# A nanobody against a bacterial DUF1653 domain-containing protein

Target sequence: MSDLITPGKYMHYKGNVYEVLGTAKHSETEEDLVLYFPAKTPGQLWVRPLAMFLEYIELNGEKTQRFKKIQ

Starting nanobody (VHH) sequence: QVQLVESGGGLVQAGGSLRLACIASGRTSSIKAMAWFRQAPGKEREFVAAIRWSTGRTYYGESVKGRFTISRDNAKNTVYLQMNRLKPEDTAVYFCAADIDREYGNLGPSGFDFWGQGTQVTVSS

Residues are numbered sequentially along each chain, without an antibody numbering scheme. All structures and binding effects were computed rather than measured, and they may be mistaken.

## The site

The starting binder gripped mainly through CDR3, at a basic patch formed by target K14, R48 and R66 and bordered by H12, Y13, N16 and Y18. Binder D101 made salt bridges with R48 and R66, while binder D99 and D113 both paired with K14. Binder E103 lay against H12, K14, N16 and Y18. Outside CDR3, binder Q1 and R27 contacted target E58.

## CDR2 and the charged face of CDR3

The first design carried R52->T in CDR2, and its predicted binding was essentially unchanged. Neither arginine nor threonine made a steady contact with the target, and the loss of packing between binder Q1 and target E58 had no evident cost. The starting sequence remained the best design so far.

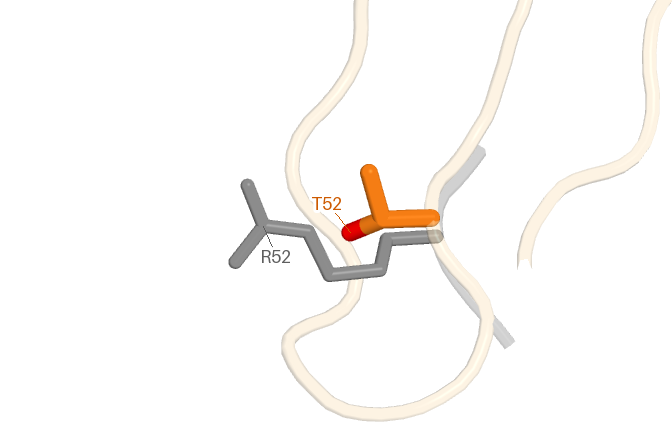
R52->T, with no target residue near enough to draw; close-ups show the old side chain in gray, the new one in orange and target residues in blue. Here and below, any dashes link polar atoms that lie close in one sampled model; a bond that most other predictions lack is treated as absent in the text.

With D101->F + R102->E + E103->N in CDR3, predicted binding fell steeply, and the complex could not be modelled with confidence. D101 had hydrogen-bonded to target H12 besides pairing with R48 and R66, and E103 had hydrogen-bonded to H12 and N16. R102 had only grazed R48. Phenylalanine cannot form salt bridges, but the loss could not be assigned to any one swap.

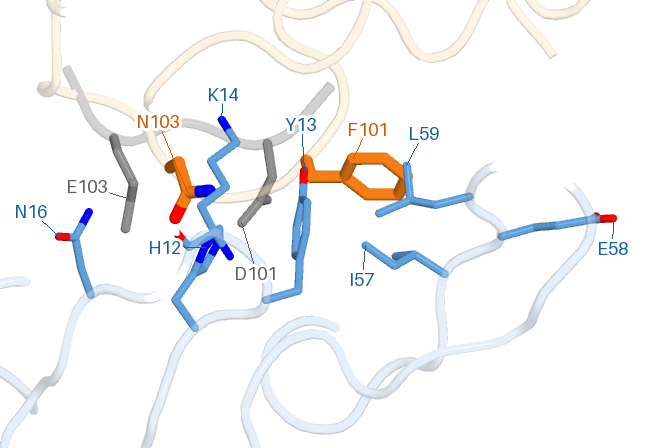
D101->F and E103->N laid onto the earlier pose, with target H12, Y13, K14 and N16.

The CDR3 combination D99->A + I100->P + D113->N greatly decreased the binder's predicted affinity and left its placement uncertain. It removed both carboxylates that had paired with target K14. It also put a rigid proline next to D101, where isoleucine had lightly brushed target Y13, L59 and R66. Lost charge, altered loop shape or both may have been responsible.

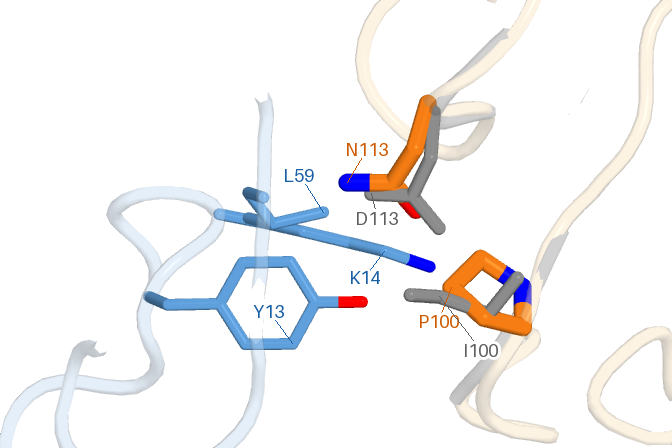
D113->N and I100->P laid onto the earlier pose, with target Y13, K14 and L59.

For D101->Y alone, the modelled interaction was far weaker than that of the best design so far, and no reliable pose emerged. The aspartate had packed against target H12, Y13 and R66 while engaging both arginines. A large, neutral ring probably suited neither the space nor its positive charge.

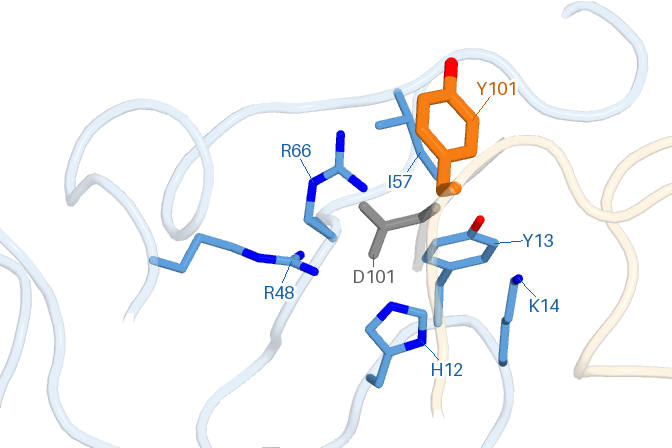
D101->Y, with target H12, Y13, K14, R48 and R66.

The predicted change for N106->E + G111->A + D113->Y, all in CDR3, was a decrease in binding, with no dependable pose. N106 had scarcely reached target N16, whereas the G111 backbone had hydrogen-bonded to K14 and D113 had engaged both Y13 and K14. Tyrosine gave up a charge pair, and alanine may have restricted the backbone, but their effects were not separated.

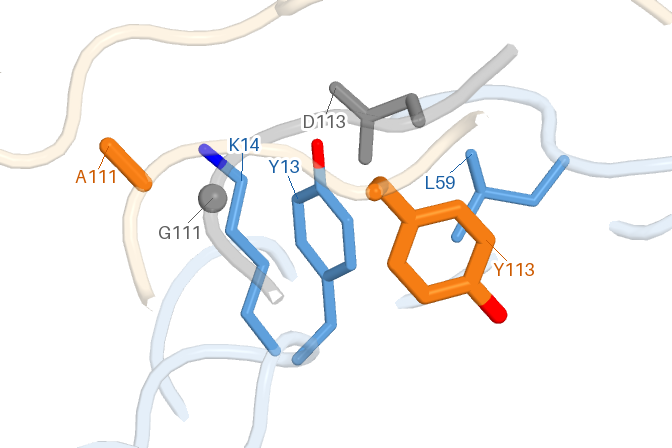
D113->Y and G111->A, with target Y13, K14 and L59.

Predicted binding of the D101->E variant was impaired, and its position on the target was unresolved. Glutamate kept the negative charge and cost less than tyrosine had, but its carboxylate sits one carbon farther out. This suggested that reaching target H12, R48 and R66 together depended on side-chain length as well as charge.

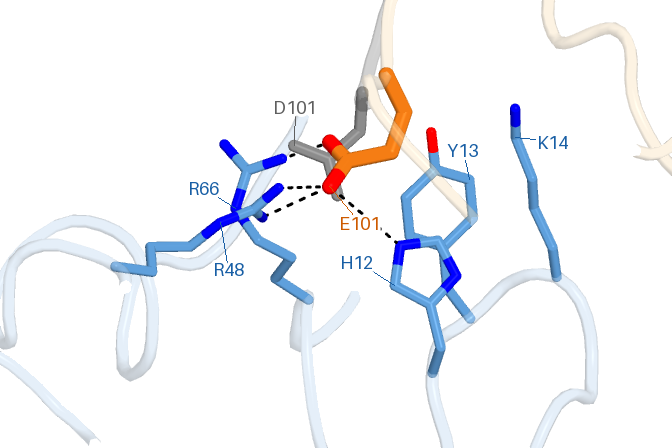
D101->E, with target H12, Y13, K14, R48 and R66.

## The CDR loops around target H12 to Y18

With A33->M + N106->D + G108->E in place, computed binding fell and the pose became unreliable. Binder A33 in CDR1 and G108 in CDR3 had made no steady target contact, and N106 had only skimmed target N16. The contacts therefore did not explain the decline, although a change in how the loops folded was possible.

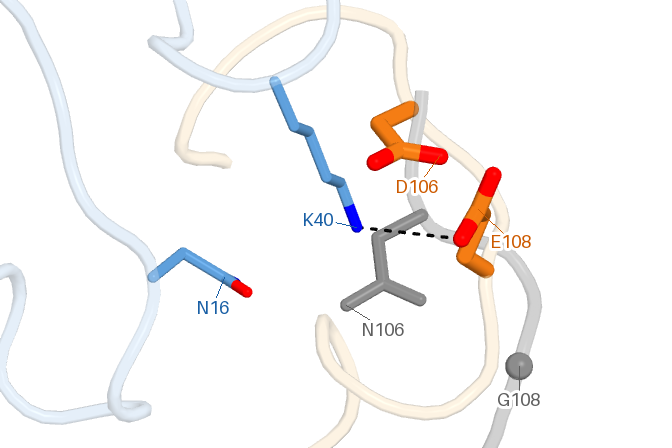
N106->D and G108->E, with target N16 and K40.

The single swap E103->F decreased predicted affinity, and the binder could not be placed with confidence. Glutamate had hydrogen-bonded to target H12 and N16 and packed against those residues, K14 and Y18. Phenylalanine cannot make such side-chain bonds, and its ring apparently found no compensating fit in this loop.

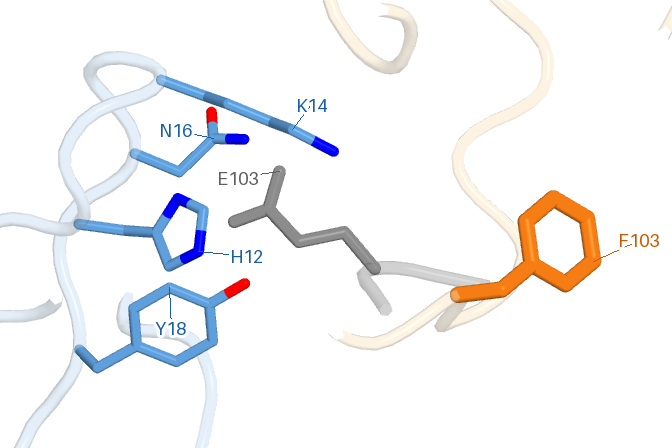
E103->F laid onto the earlier pose, with target H12, K14, N16 and Y18.

For D113->N alone, the modelled interaction was weaker than that of the best design so far, with no trustworthy pose. Aspartate had hydrogen-bonded to and packed against target Y13 while forming a salt bridge with K14. Asparagine has nearly the same shape and can still hydrogen-bond, so the missing charge was the likeliest cause.

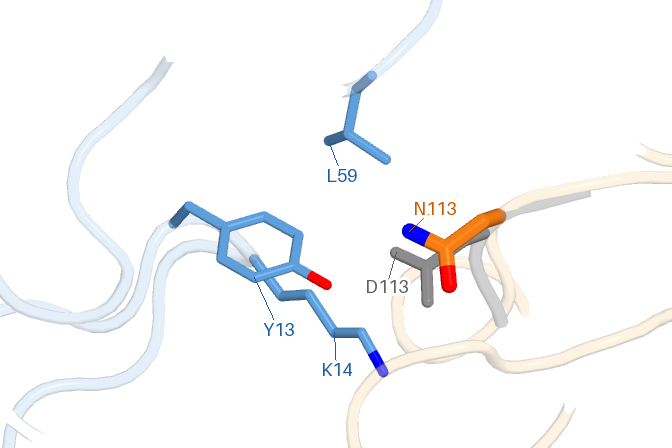
D113->N, with target Y13, K14 and L59.

The computed effect of D101->G was a large decrease in binding, and the model settled on no clear arrangement. Glycine removed the side chain that had linked target H12, R48 and R66, and it may also have loosened the loop. Since it added no bulk, crowding alone was unlikely to explain the sensitivity of this position.

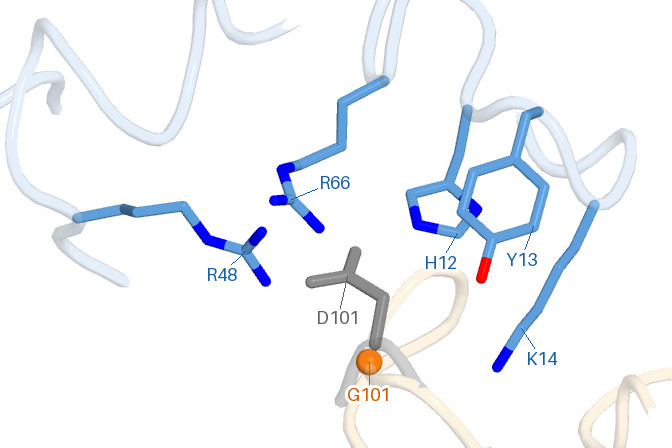
D101->G laid onto the earlier pose, with target H12, Y13, K14, R48 and R66.

Predicted binding was impaired in the D113->P variant, whose docking was uncertain. Proline could supply neither the side-chain hydrogen bond to target Y13 nor the salt bridge to K14, and it constrained the base of CDR3. As with asparagine, the result was consistent with a need for the carboxylate.

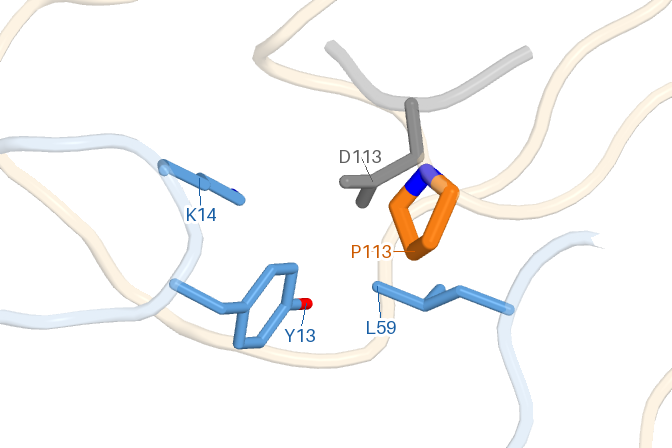
D113->P, with target Y13, K14 and L59.

With R27->N + D101->W + E103->V, predicted binding dropped sharply and no convincing pose was found. The swaps removed the side chains behind the CDR1 salt bridge to target E58, the salt bridges to R48 and R66, and the hydrogen bonds to H12 and N16. Earlier single swaps made D101 a likely contributor, but the role of R27 was not isolated. The starting sequence was still the best design so far.

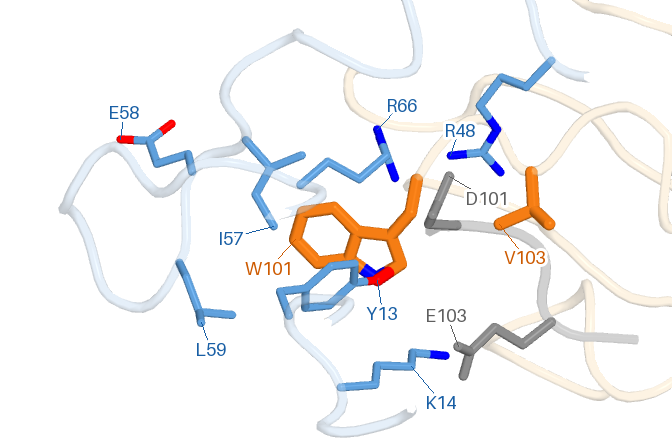
D101->W and E103->V, with target Y13, K14, R48 and R66.

## The middle and base of CDR3

The combination E103->P + Y104->W + G105->P increased predicted affinity and became the best design so far. Position 103 gave up its hydrogen bonds to target H12 and N16. As proline, it packed against H12, Y18, Y36 and F67 and hydrogen-bonded to Y36 through its backbone. Positions 104 and 105 had previously made no steady contact, but W104 now lay against target Y18, P38, T41 and W46, and P105 rested on W46.

Elsewhere, binder I100 gained packing on target Y13 and D113 on K14, while Q1 lost its contacts with E58. The prolines may have stiffened the loop in a shape that set the broad tryptophan ring against this largely aromatic surface. The gain belonged to the three swaps as a group, and all were carried forward.

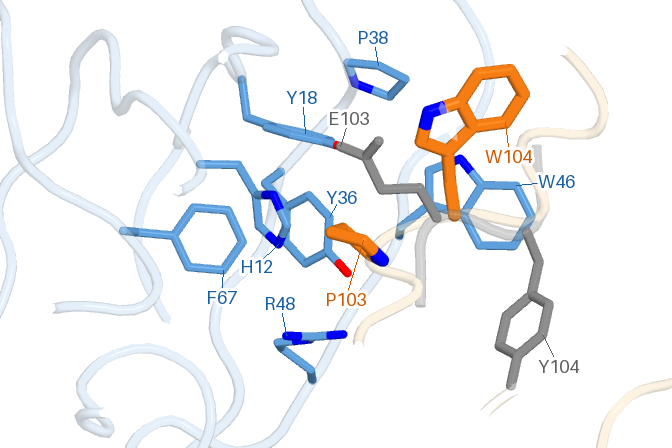
E103->P and Y104->W, with the old binder laid onto the new pose and target H12, Y18, Y36, P38, W46 and F67 drawn.

For D113->T, the modelled interaction was much weaker than that of the new best design so far, and the pose was no longer dependable. Threonine is short, branched and neutral, so it could not reproduce the salt bridge to target K14 and may have fitted poorly against Y13. The added aromatic packing evidently had not made this aspartate dispensable.

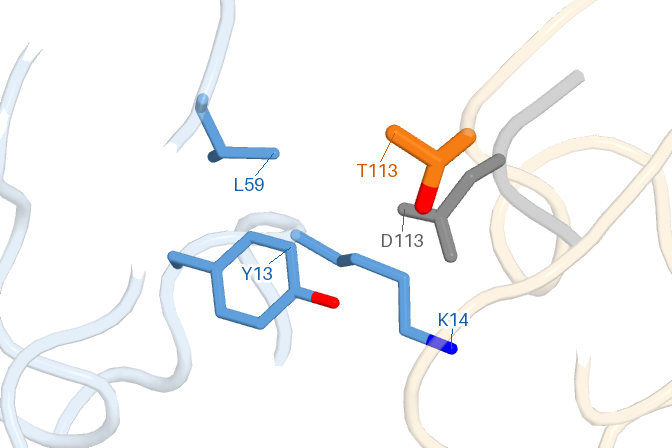
D113->T, with target Y13, K14 and L59.

The predicted change for P103->D was a large decrease in binding, with the binder's placement left in doubt. Proline had nestled among target H12, Y18, Y36 and F67. Aspartate probably put a charge among those rings and relaxed the backbone that positioned W104. Although the original loop had accommodated an acid here, the remodelled one seemed to favor proline.

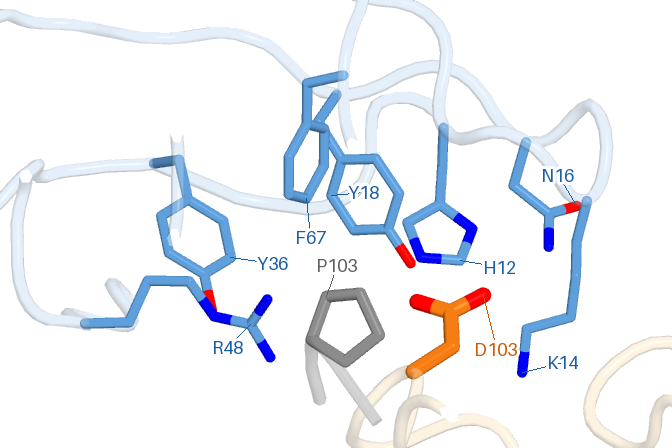
P103->D laid onto the earlier pose, with target H12, Y18, Y36, R48 and F67.

## Binder positions 108 and 52

The G108->E variant showed improved predicted binding and became the best design so far. Neither residue at this CDR3 position touched the target steadily, although binder P103 gained packing on target R48. An indirect effect on loop shape or charge was plausible but not established. The same swap had earlier accompanied A33->M + N106->D in a design that fared worse, on the original loop.

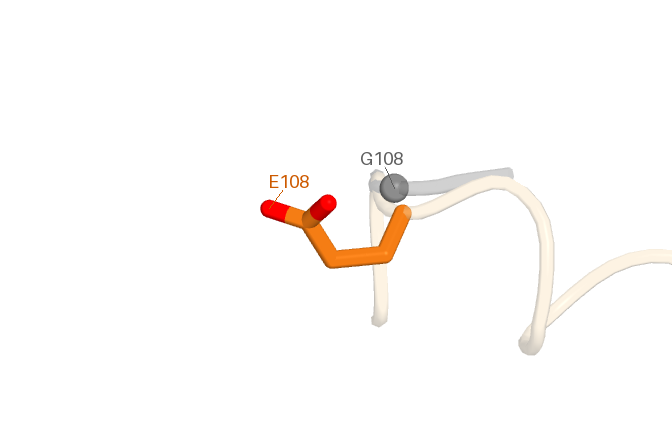
G108->E, with no target residue near enough to draw.

With R52->T added to that design, predicted binding rose, and the swap was kept. Position 52 again made no steady contact, but binder S110 gained a hydrogen bond to target N16. Because the swap had been neutral in the starting sequence, its benefit appeared to depend on the altered CDR3, perhaps by letting that loop settle differently.

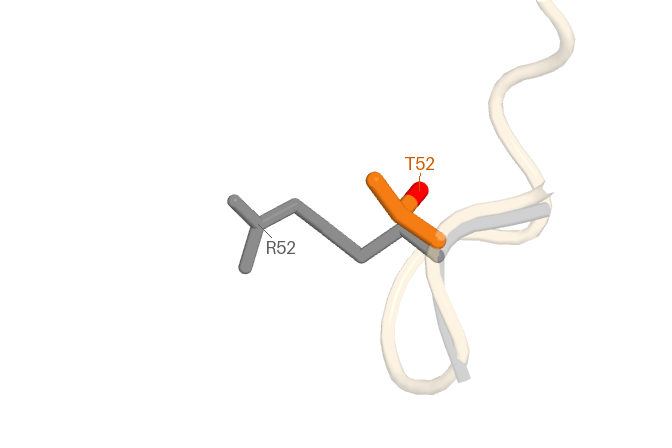
R52->T in the later design, with no target residue near enough to draw.

## The final interface

The best design overall carried R52->T + E103->P + Y104->W + G105->P + G108->E. It was predicted to bind far better than the starting nanobody, and its interface was modelled with confidence.

Final sequence: QVQLVESGGGLVQAGGSLRLACIASGRTSSIKAMAWFRQAPGKEREFVAAITWSTGRTYYGESVKGRFTISRDNAKNTVYLQMNRLKPEDTAVYFCAADIDRPWPNLEPSGFDFWGQGTQVTVSS

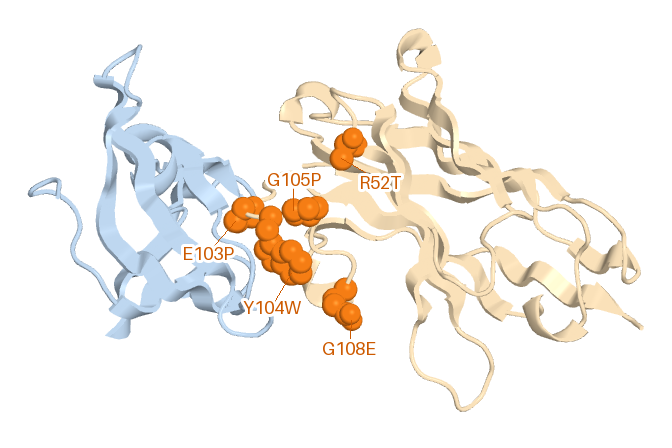
The whole final complex, with the target in pale blue, the binder in pale orange and side chains that differ from the start as orange spheres.

The predictions favor a CDR3 that brings short acidic side chains to the target's basic patch. Aspartate is preferred at binder 101, facing target H12, R48 and R66, and at 113, facing Y13 and K14. Binder D99 adds another salt bridge to K14, although it was never changed alone.

At the neighboring aromatic surface of target Y18, Y36, W46 and F67, the models favor a rigid, nonpolar segment, supplied here by binder P103, W104 and P105 together. Supporting hydrogen bonds run from binder R102 to target R48, S110 to N16, G111 to K14 and Q1 to N60, and binder R27 pairs with target E58. Binder E108 and T52 appear to help indirectly in this setting.

The predictions argue against neutralizing either D101 or D113, lengthening D101 even to glutamate, placing phenylalanine at 103 in the original loop, or replacing P103 with aspartate in the remodelled one.